# Reworking a nanobody against an Aminobacterium zinc ribbon protein

The surface this nanobody covered on its target, a zinc ribbon domain-containing protein from Aminobacterium, had two parts: a largely helical patch of methionines and phenylalanines rimmed by charged residues, and loops near the N-terminus.

Target sequence: MKKVCQNCGMPLEDPSLLGSERNGSLSHDYCIYCYRNGAFEQPRITIDEMIEKCIPFMVAEGFDKEKARQMLSEFLPRLHRWRSH

Starting nanobody: EVQLLESGGGLVQAGDSLRLSCAASGRTDSILAMGWFRQAPGKEREFVAAIFTIVGDTYYADSVKGRFTISRDNAKNTVYLQMNSLKPEDTAIYYCAAAGNLSLKGIRKLTYYDYWGQGTQVTVSS

Co-folded model of the target and the binder:
């Protein structure tokens, strides 16, 4: 399976999109927009807020806004950051 | 991981219909898109049809529009390809594919799909 950011769902095939750990090494789980220096950029963001934040990127790719919301509402809860523990 | 198993292929006459099935097993909750590709003898694998599993939006190659219909049974994690008005040029091995991310511009491309079935042969005689 191709890797996706476990916070926002962005595909991580390009190494320039990977986030960073505190020691400067690349994150294997999170993108640069979500995770830098070993920490989440928005550690208190809710899943609903993340869904709304991701919608413009889906729309820019050509998805309908309401369908993008529906897809993200099913997809994001499957990611590690958002799974119930 | 995800395992995909195609069925329903066979030998038919031009003008006939055939229905392919692709059953998904394993981590099926990771699947966000499923599709069908085909490879005729001596040709490269080409896009046939795809569906986004959550919203049900469908996409088709121009060569099959109006003749083929992709559908999904979410309860069974199974995708179908109804092929009507079959032509000899539809002869190919048909492959099921699945992807674990969302990409509209990628849905027609081979590289978008993470998992592939073994394929099922469809032969249409004139």
């Amino acid at each position: 399976m191709k890797k996706v950011c476990q916070n926002c769902g962005m595909p991580l095939e390009d190494p320039s999109l990977l986030g960073s750990e505190r020691n400067g090494s690349l994150s294997h789980d999170y993108c640069i927009y979500c995770y830098r220096n070993g920490a989440f950029e928005q550690p208190r963001i809710t899943i609903d807020e993340m869904i709304e934040k991701c919608i413009p990127f889906m729309v820019a790719e050509g998805f309908d806004k309401e369908k993008a919301r529906q897809m993200l509402s099913e997809f994001l809860p499957r990611l590690h950051r958002w799974r119930s523990h | 991981e995800v395992q995909l198993l195609e069925s329903g292929g066979g030998l038919v006459q031009a003008g006939d219909s055939l229905r392919l099935s692709c059953a998904a097993s394993g981590r099926t909750d990771s699947i966000l898109a499923m599709g069908w590709f085909r490879q005729a003898p001596g040709k490269e694998r080409e896009f046939v049809a795809a569906i986004f599993t959550i919203v049900g939006d469908t996409y088709y190659a121009d060569s099959v529009k109006g003749r083929f219909t992709i559908s999904r049974d979410n309860a069974k994690n199974t995708v179908y390809l109804q092929m009507n008005s079959l032509k000899p040029e539809d002869t190919a091995i048909y492959y099921c594919a699945a992807a674990g991310n969302l990409s509209l511009k990628g849905i027609r491309k081979l590289t978008y799909y993470d998992y592939w079935g073994q394929g099922t042969q469809v032969t249409v005689s004139s």

All structures and binding changes here were predicted by computation, not observed in experiments. Numbering runs sequentially along each chain rather than following an antibody scheme. Each trial altered the working design, meaning the best nanobody so far.

## Trial 1: I31T, D57R, N101Y

The substitutions were I to T at position 31, D to R at position 57 and N to Y at position 101. Of the two designs, the starting one was by far the better predicted binder. Its D57, in CDR2, had formed a salt bridge with target K67, which arginine might repel, while its I31 and N101 only grazed the target. The variant could not be placed reliably, so its contacts were unknown.

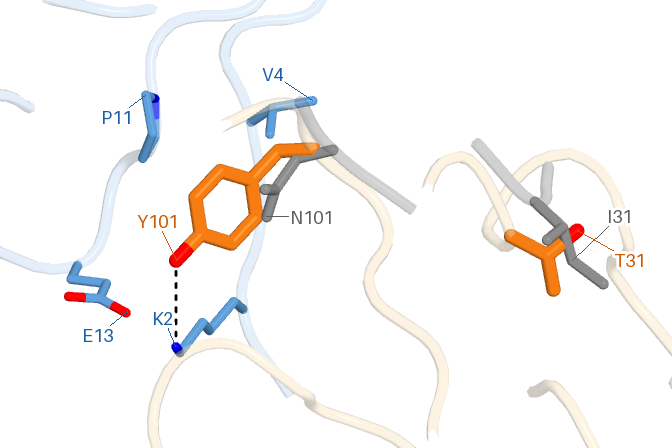
N101Y and I31T near target K2, V4, P11 and E13, with old side chains gray, new ones orange and target residues blue. In every panel, a dashed line is a polar contact in that particular model; the description keeps to bonds found in a majority of the models.

## Trial 2: D29N, D57M

With D to N at position 29 and D to M at position 57, the complex was predicted to be much looser. Binder D29, in CDR1, had made a backbone hydrogen bond to target R78. No dependable structure emerged, but removing two negative charges near target R78 and K67 may have weakened the attraction.

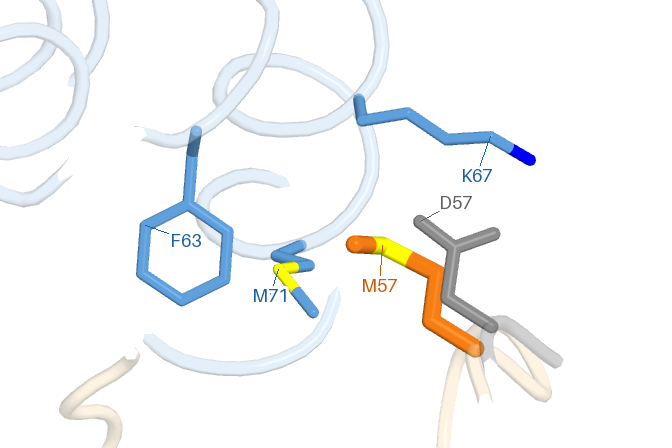
D57M beside target F63, K67 and M71.

## Trial 3: L104F, Y113F, D114Q

Compared with the working design, the nanobody carrying L to F at position 104, Y to F at position 113 and D to Q at position 114 lost predicted affinity. In CDR3, L104 had rested against target E61, G62 and F63, and D114 had paired with target K2. The new geometry was uncertain, leaving both added bulk and lost charge as possible causes.

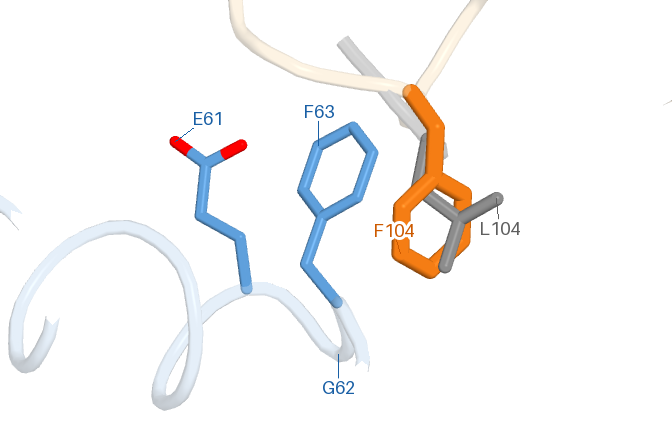
L104F beside target E61, G62 and F63.

## Trial 4: S30D, L32M, F52Y

For S to D at position 30, L to M at position 32 and F to Y at position 52, the computed effect on binding was negative. Binder L32 had touched target F75, and binder F52 had met target F63 and M71. Tyrosine's hydroxyl may suit that oily patch poorly, though no trustworthy model showed this.

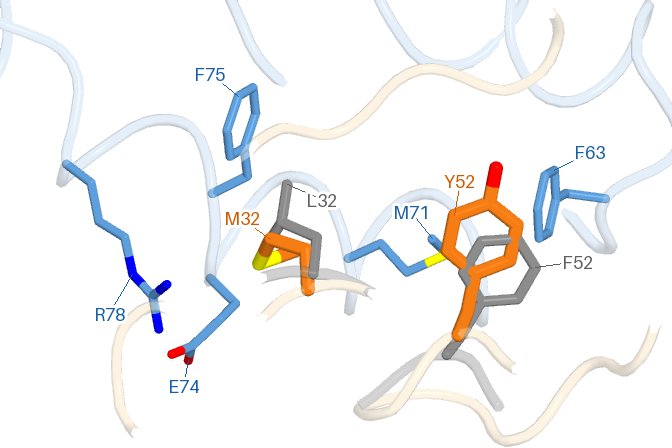
F52Y and L32M with target F63, M71, E74, F75 and R78.

## Trial 5: D29E, S103L

Benchmarked against the working design, D to E at position 29 with S to L at position 103 ranked lower for predicted binding. Binder S103 had only brushed target E61 and F63, and position 29 kept its charge. With the variant's placement unsettled, the contacts offered no explanation.

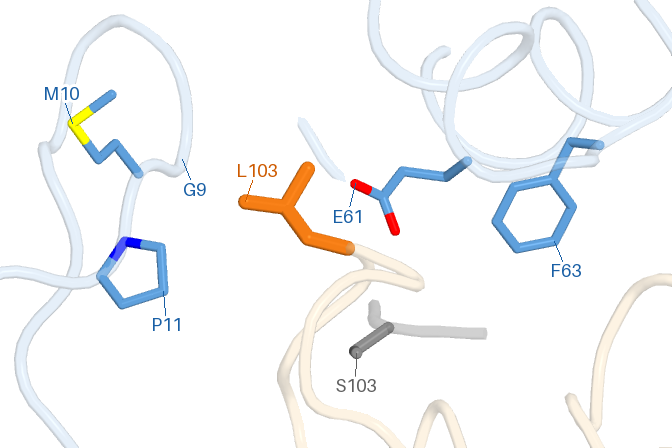
S103L with target G9, M10, P11, E61 and F63.

## Trial 6: D29F, L102F, S103G

This trial combined D to F at position 29, L to F at position 102 and S to G at position 103. Of the two, the working design was predicted to bind far better. Binder L102 had nestled against target M58 and M71. A rigid ring might crowd them and glycine might loosen the loop, but the new arrangement was unresolved.

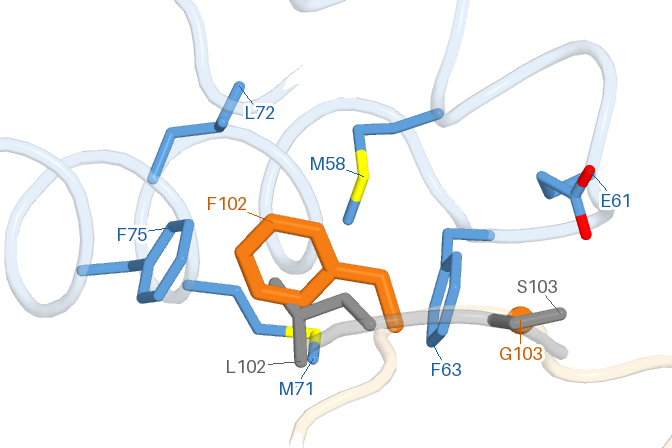
L102F and S103G with target M58, E61, F63, M71, L72 and F75.

## Trial 7: D29Q, L104V, K105N

The complex bearing D to Q at position 29, L to V at position 104 and K to N at position 105 was expected to be much looser. Binder L104 and K105 had both leaned on target E61. Shorter side chains and a lost positive charge plausibly weakened that hold, although the new contacts could not be determined.

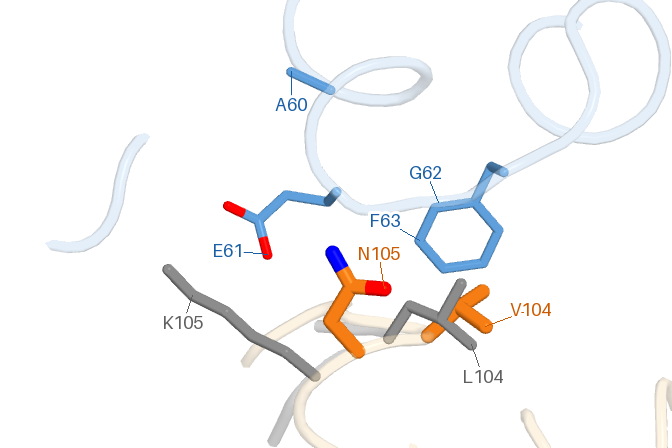
L104V and K105N with target A60, E61, G62 and F63.

## Trial 8: I54F, L104S, Y113H

Relative to the working design, I to F at position 54, L to S at position 104 and Y to H at position 113 brought a large loss of predicted affinity. Binder I54 had lain along target Q70, M71 and E74. The variant had no clear orientation; a ring may have fitted that helix badly, or serine covered too little of target F63.

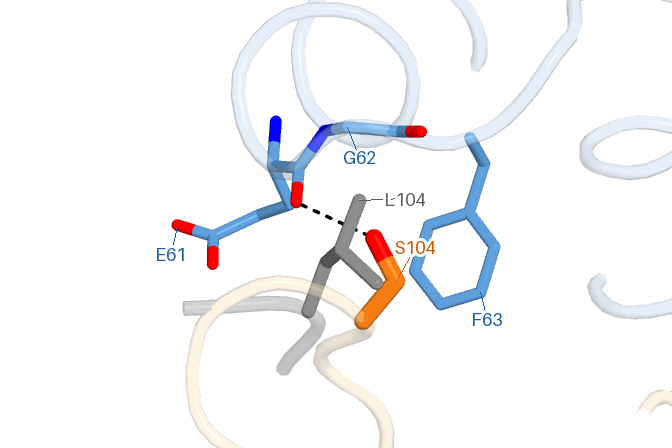
L104S beside target E61, G62 and F63.

## Trial 9: L32I, F52S

The computed outcome of L to I at position 32 and F to S at position 52 was strongly negative for binding. Both original residues had touched the target's phenylalanines. Losing the binder's aromatic ring probably cost hydrophobic contact, though no firm structure confirmed it.

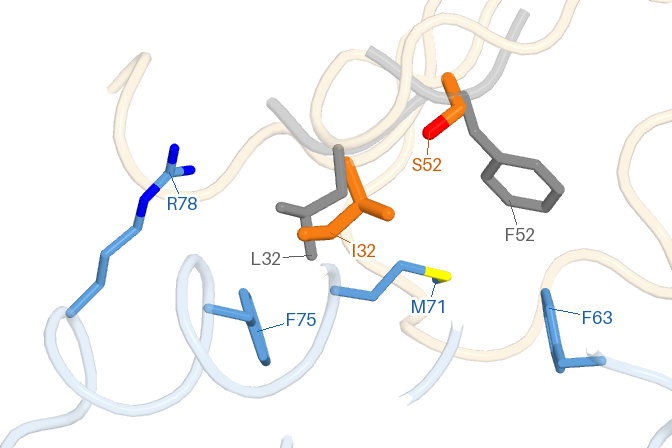
L32I and F52S with target F63, M71, F75 and R78.

## Trial 10: I54R, L104W, D114E

Against the working design, I to R at position 54, L to W at position 104 and D to E at position 114 ranked far lower for predicted binding. The complex could not be modelled with confidence. A charge beside target M71, or a bulky ring against target G62, could have been responsible.

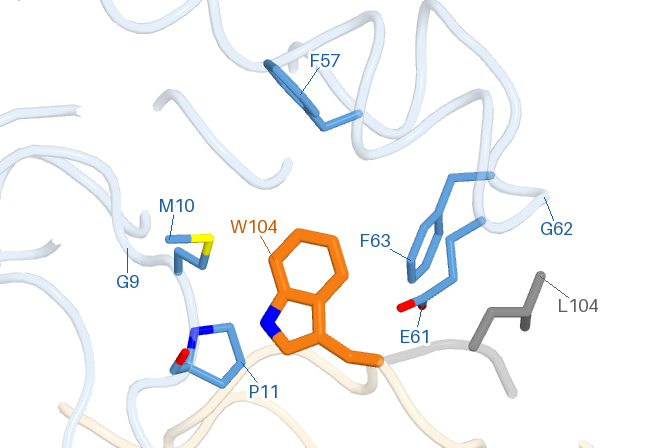
L104W, laid onto the earlier design's pose, with target G9, M10, P11, F57, E61, G62 and F63.

## Trial 11: V55I, D114W

Next came V to I at position 55 and D to W at position 114. Of the two designs, the variant was the better predicted binder, and it became the working design.

Binder I55 kept valine's contacts with target K67, Q70 and M71 while offering one more carbon. Binder W114 gave up a salt bridge and hydrogen bond to target K2 and instead lay against K2 and V4. A broad ring can cover the hydrocarbon stem of lysine, so added nonpolar contact at either position may have helped. Elsewhere, binder L102 reached target F63, while binder L104 lost its backbone hydrogen bond to target E61.

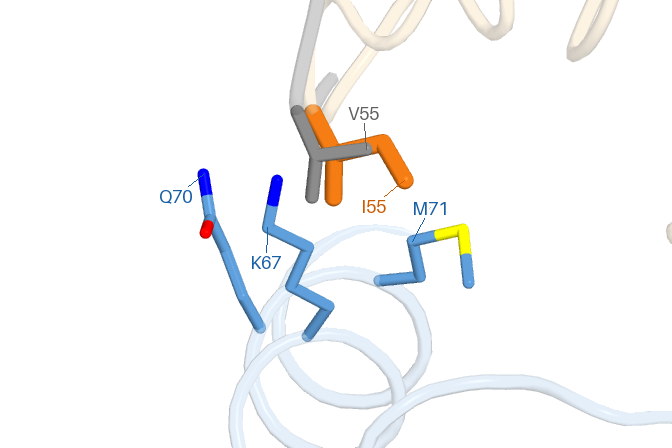
V55I beside target K67, Q70 and M71.

## Trial 12: G106Q, W114D

With G to Q at position 106 and W to D at position 114, the modelled complex was much looser, and its geometry was uncertain. Removing the ring from target K2 and V4 was a plausible cause. Binder G106 had made no lasting contact, but replacing it could also have altered the loop.

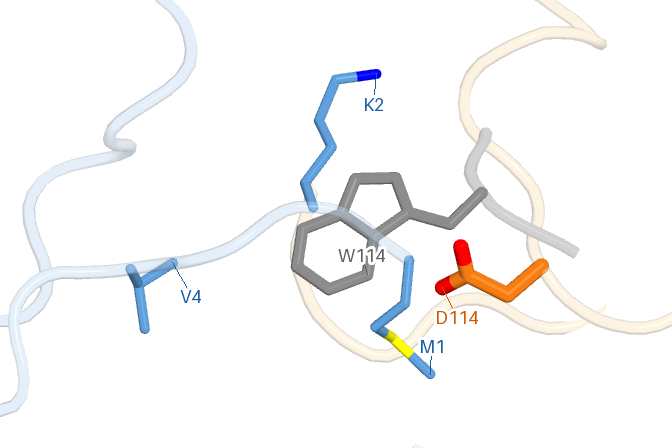
W114D beside target M1, K2 and V4.

## Trial 13: N101F, T111D

In comparison to the working design, the nanobody carrying N to F at position 101 and T to D at position 111 gained predicted affinity, and both substitutions were kept. Binder F101 touched target P11 as asparagine had, and aromatic rings often stack well on proline. Position 111 lost its backbone hydrogen bond to target K2, while binder L104 regained one to target E61. Neither substitution was tested alone.

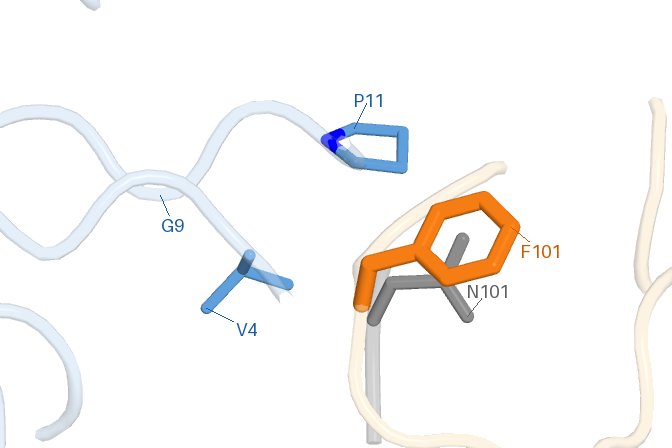
N101F beside target V4, G9 and P11.

## Trial 14: T53L, G106K, K109R

For T to L at position 53, G to K at position 106 and K to R at position 109, the computed effect on binding was positive, and all were carried forward. Positions 53 and 109 had no persistent target contact before or after, while binder K106 skimmed target E13 and E61, perhaps adding electrostatic attraction.

The benefit may also have been indirect. Binder I54 traded target Q70 for F75, binder S103 settled against target E61, and binder L104 now bonded to E61 backbone to backbone. Binder W114 lost contact with target V4.

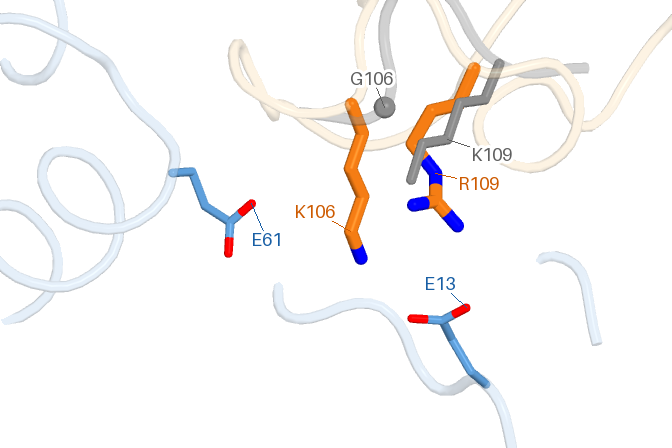
G106K and K109R with target E13 and E61.

## Trial 15: D57S, K105R, K106R

Benchmarked against the working design, D to S at position 57 with K to R at positions 105 and 106 ranked about equally for predicted binding and was not adopted. Binder S57 lost the salt bridge to target K67, binder R105 added one to target E61, and binder R106 remained peripheral. The loss and gain may have cancelled.

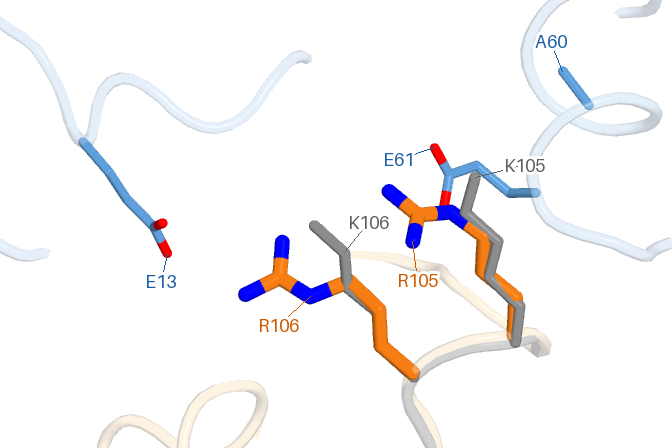
K105R and K106R with target E13, A60 and E61.

## Trial 16: F52E, L104W

This trial paired F to E at position 52 with L to W at position 104. Of the two, the working design was much the better predicted binder and was retained. Both original residues had contacted target F63. Burying a charge or wedging in a larger ring there could be costly, though no reliable structure was obtained.

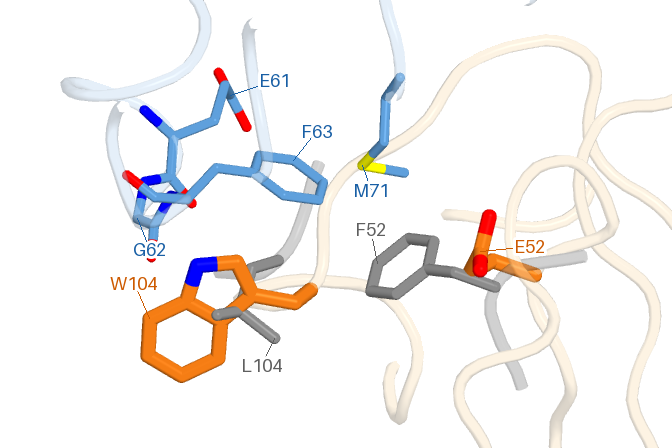
L104W and F52E with target E61, G62, F63 and M71.

## The final design

The best design came from trial 14 and combined the substitutions of trials 11, 13 and 14. It was predicted to bind far better than the start, with a confidently modelled interface.

Final sequence: EVQLLESGGGLVQAGDSLRLSCAASGRTDSILAMGWFRQAPGKEREFVAAIFLIIGDTYYADSVKGRFTISRDNAKNTVYLQMNSLKPEDTAIYYCAAAGFLSLKKIRRLDYYWYWGQGTQVTVSS

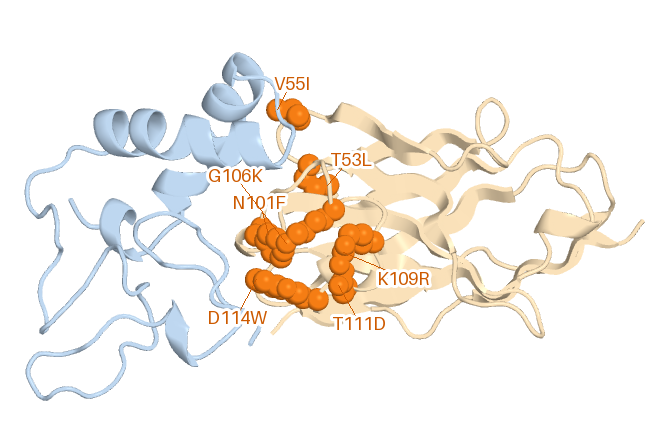
The final complex, with the target pale blue, the binder pale orange and side chains that differ from the start as orange spheres.

## What this target wants from a binder

The predictions favored hydrophobic coverage of target M58, F63, M71 and F75, supplied by binder L32, F52, I54, I55, L102 and L104. At the N-terminal loops they favored designs with aromatic residues, binder F101 on target P11 and binder W114 on target K2 and K3.

Polar contacts lined the rim. Binder residues 103 to 105 hydrogen-bonded to target E61, largely through the backbone, and binder D29 and D57 met target R78 and K67. The latter salt bridge appeared dispensable in a variant that gained another.

The predictions argued against small or charged residues at binder position 52, and against replacing binder D29, L32, I54 or L104. Because substitutions always came in groups, these preferences describe combinations more securely than single positions.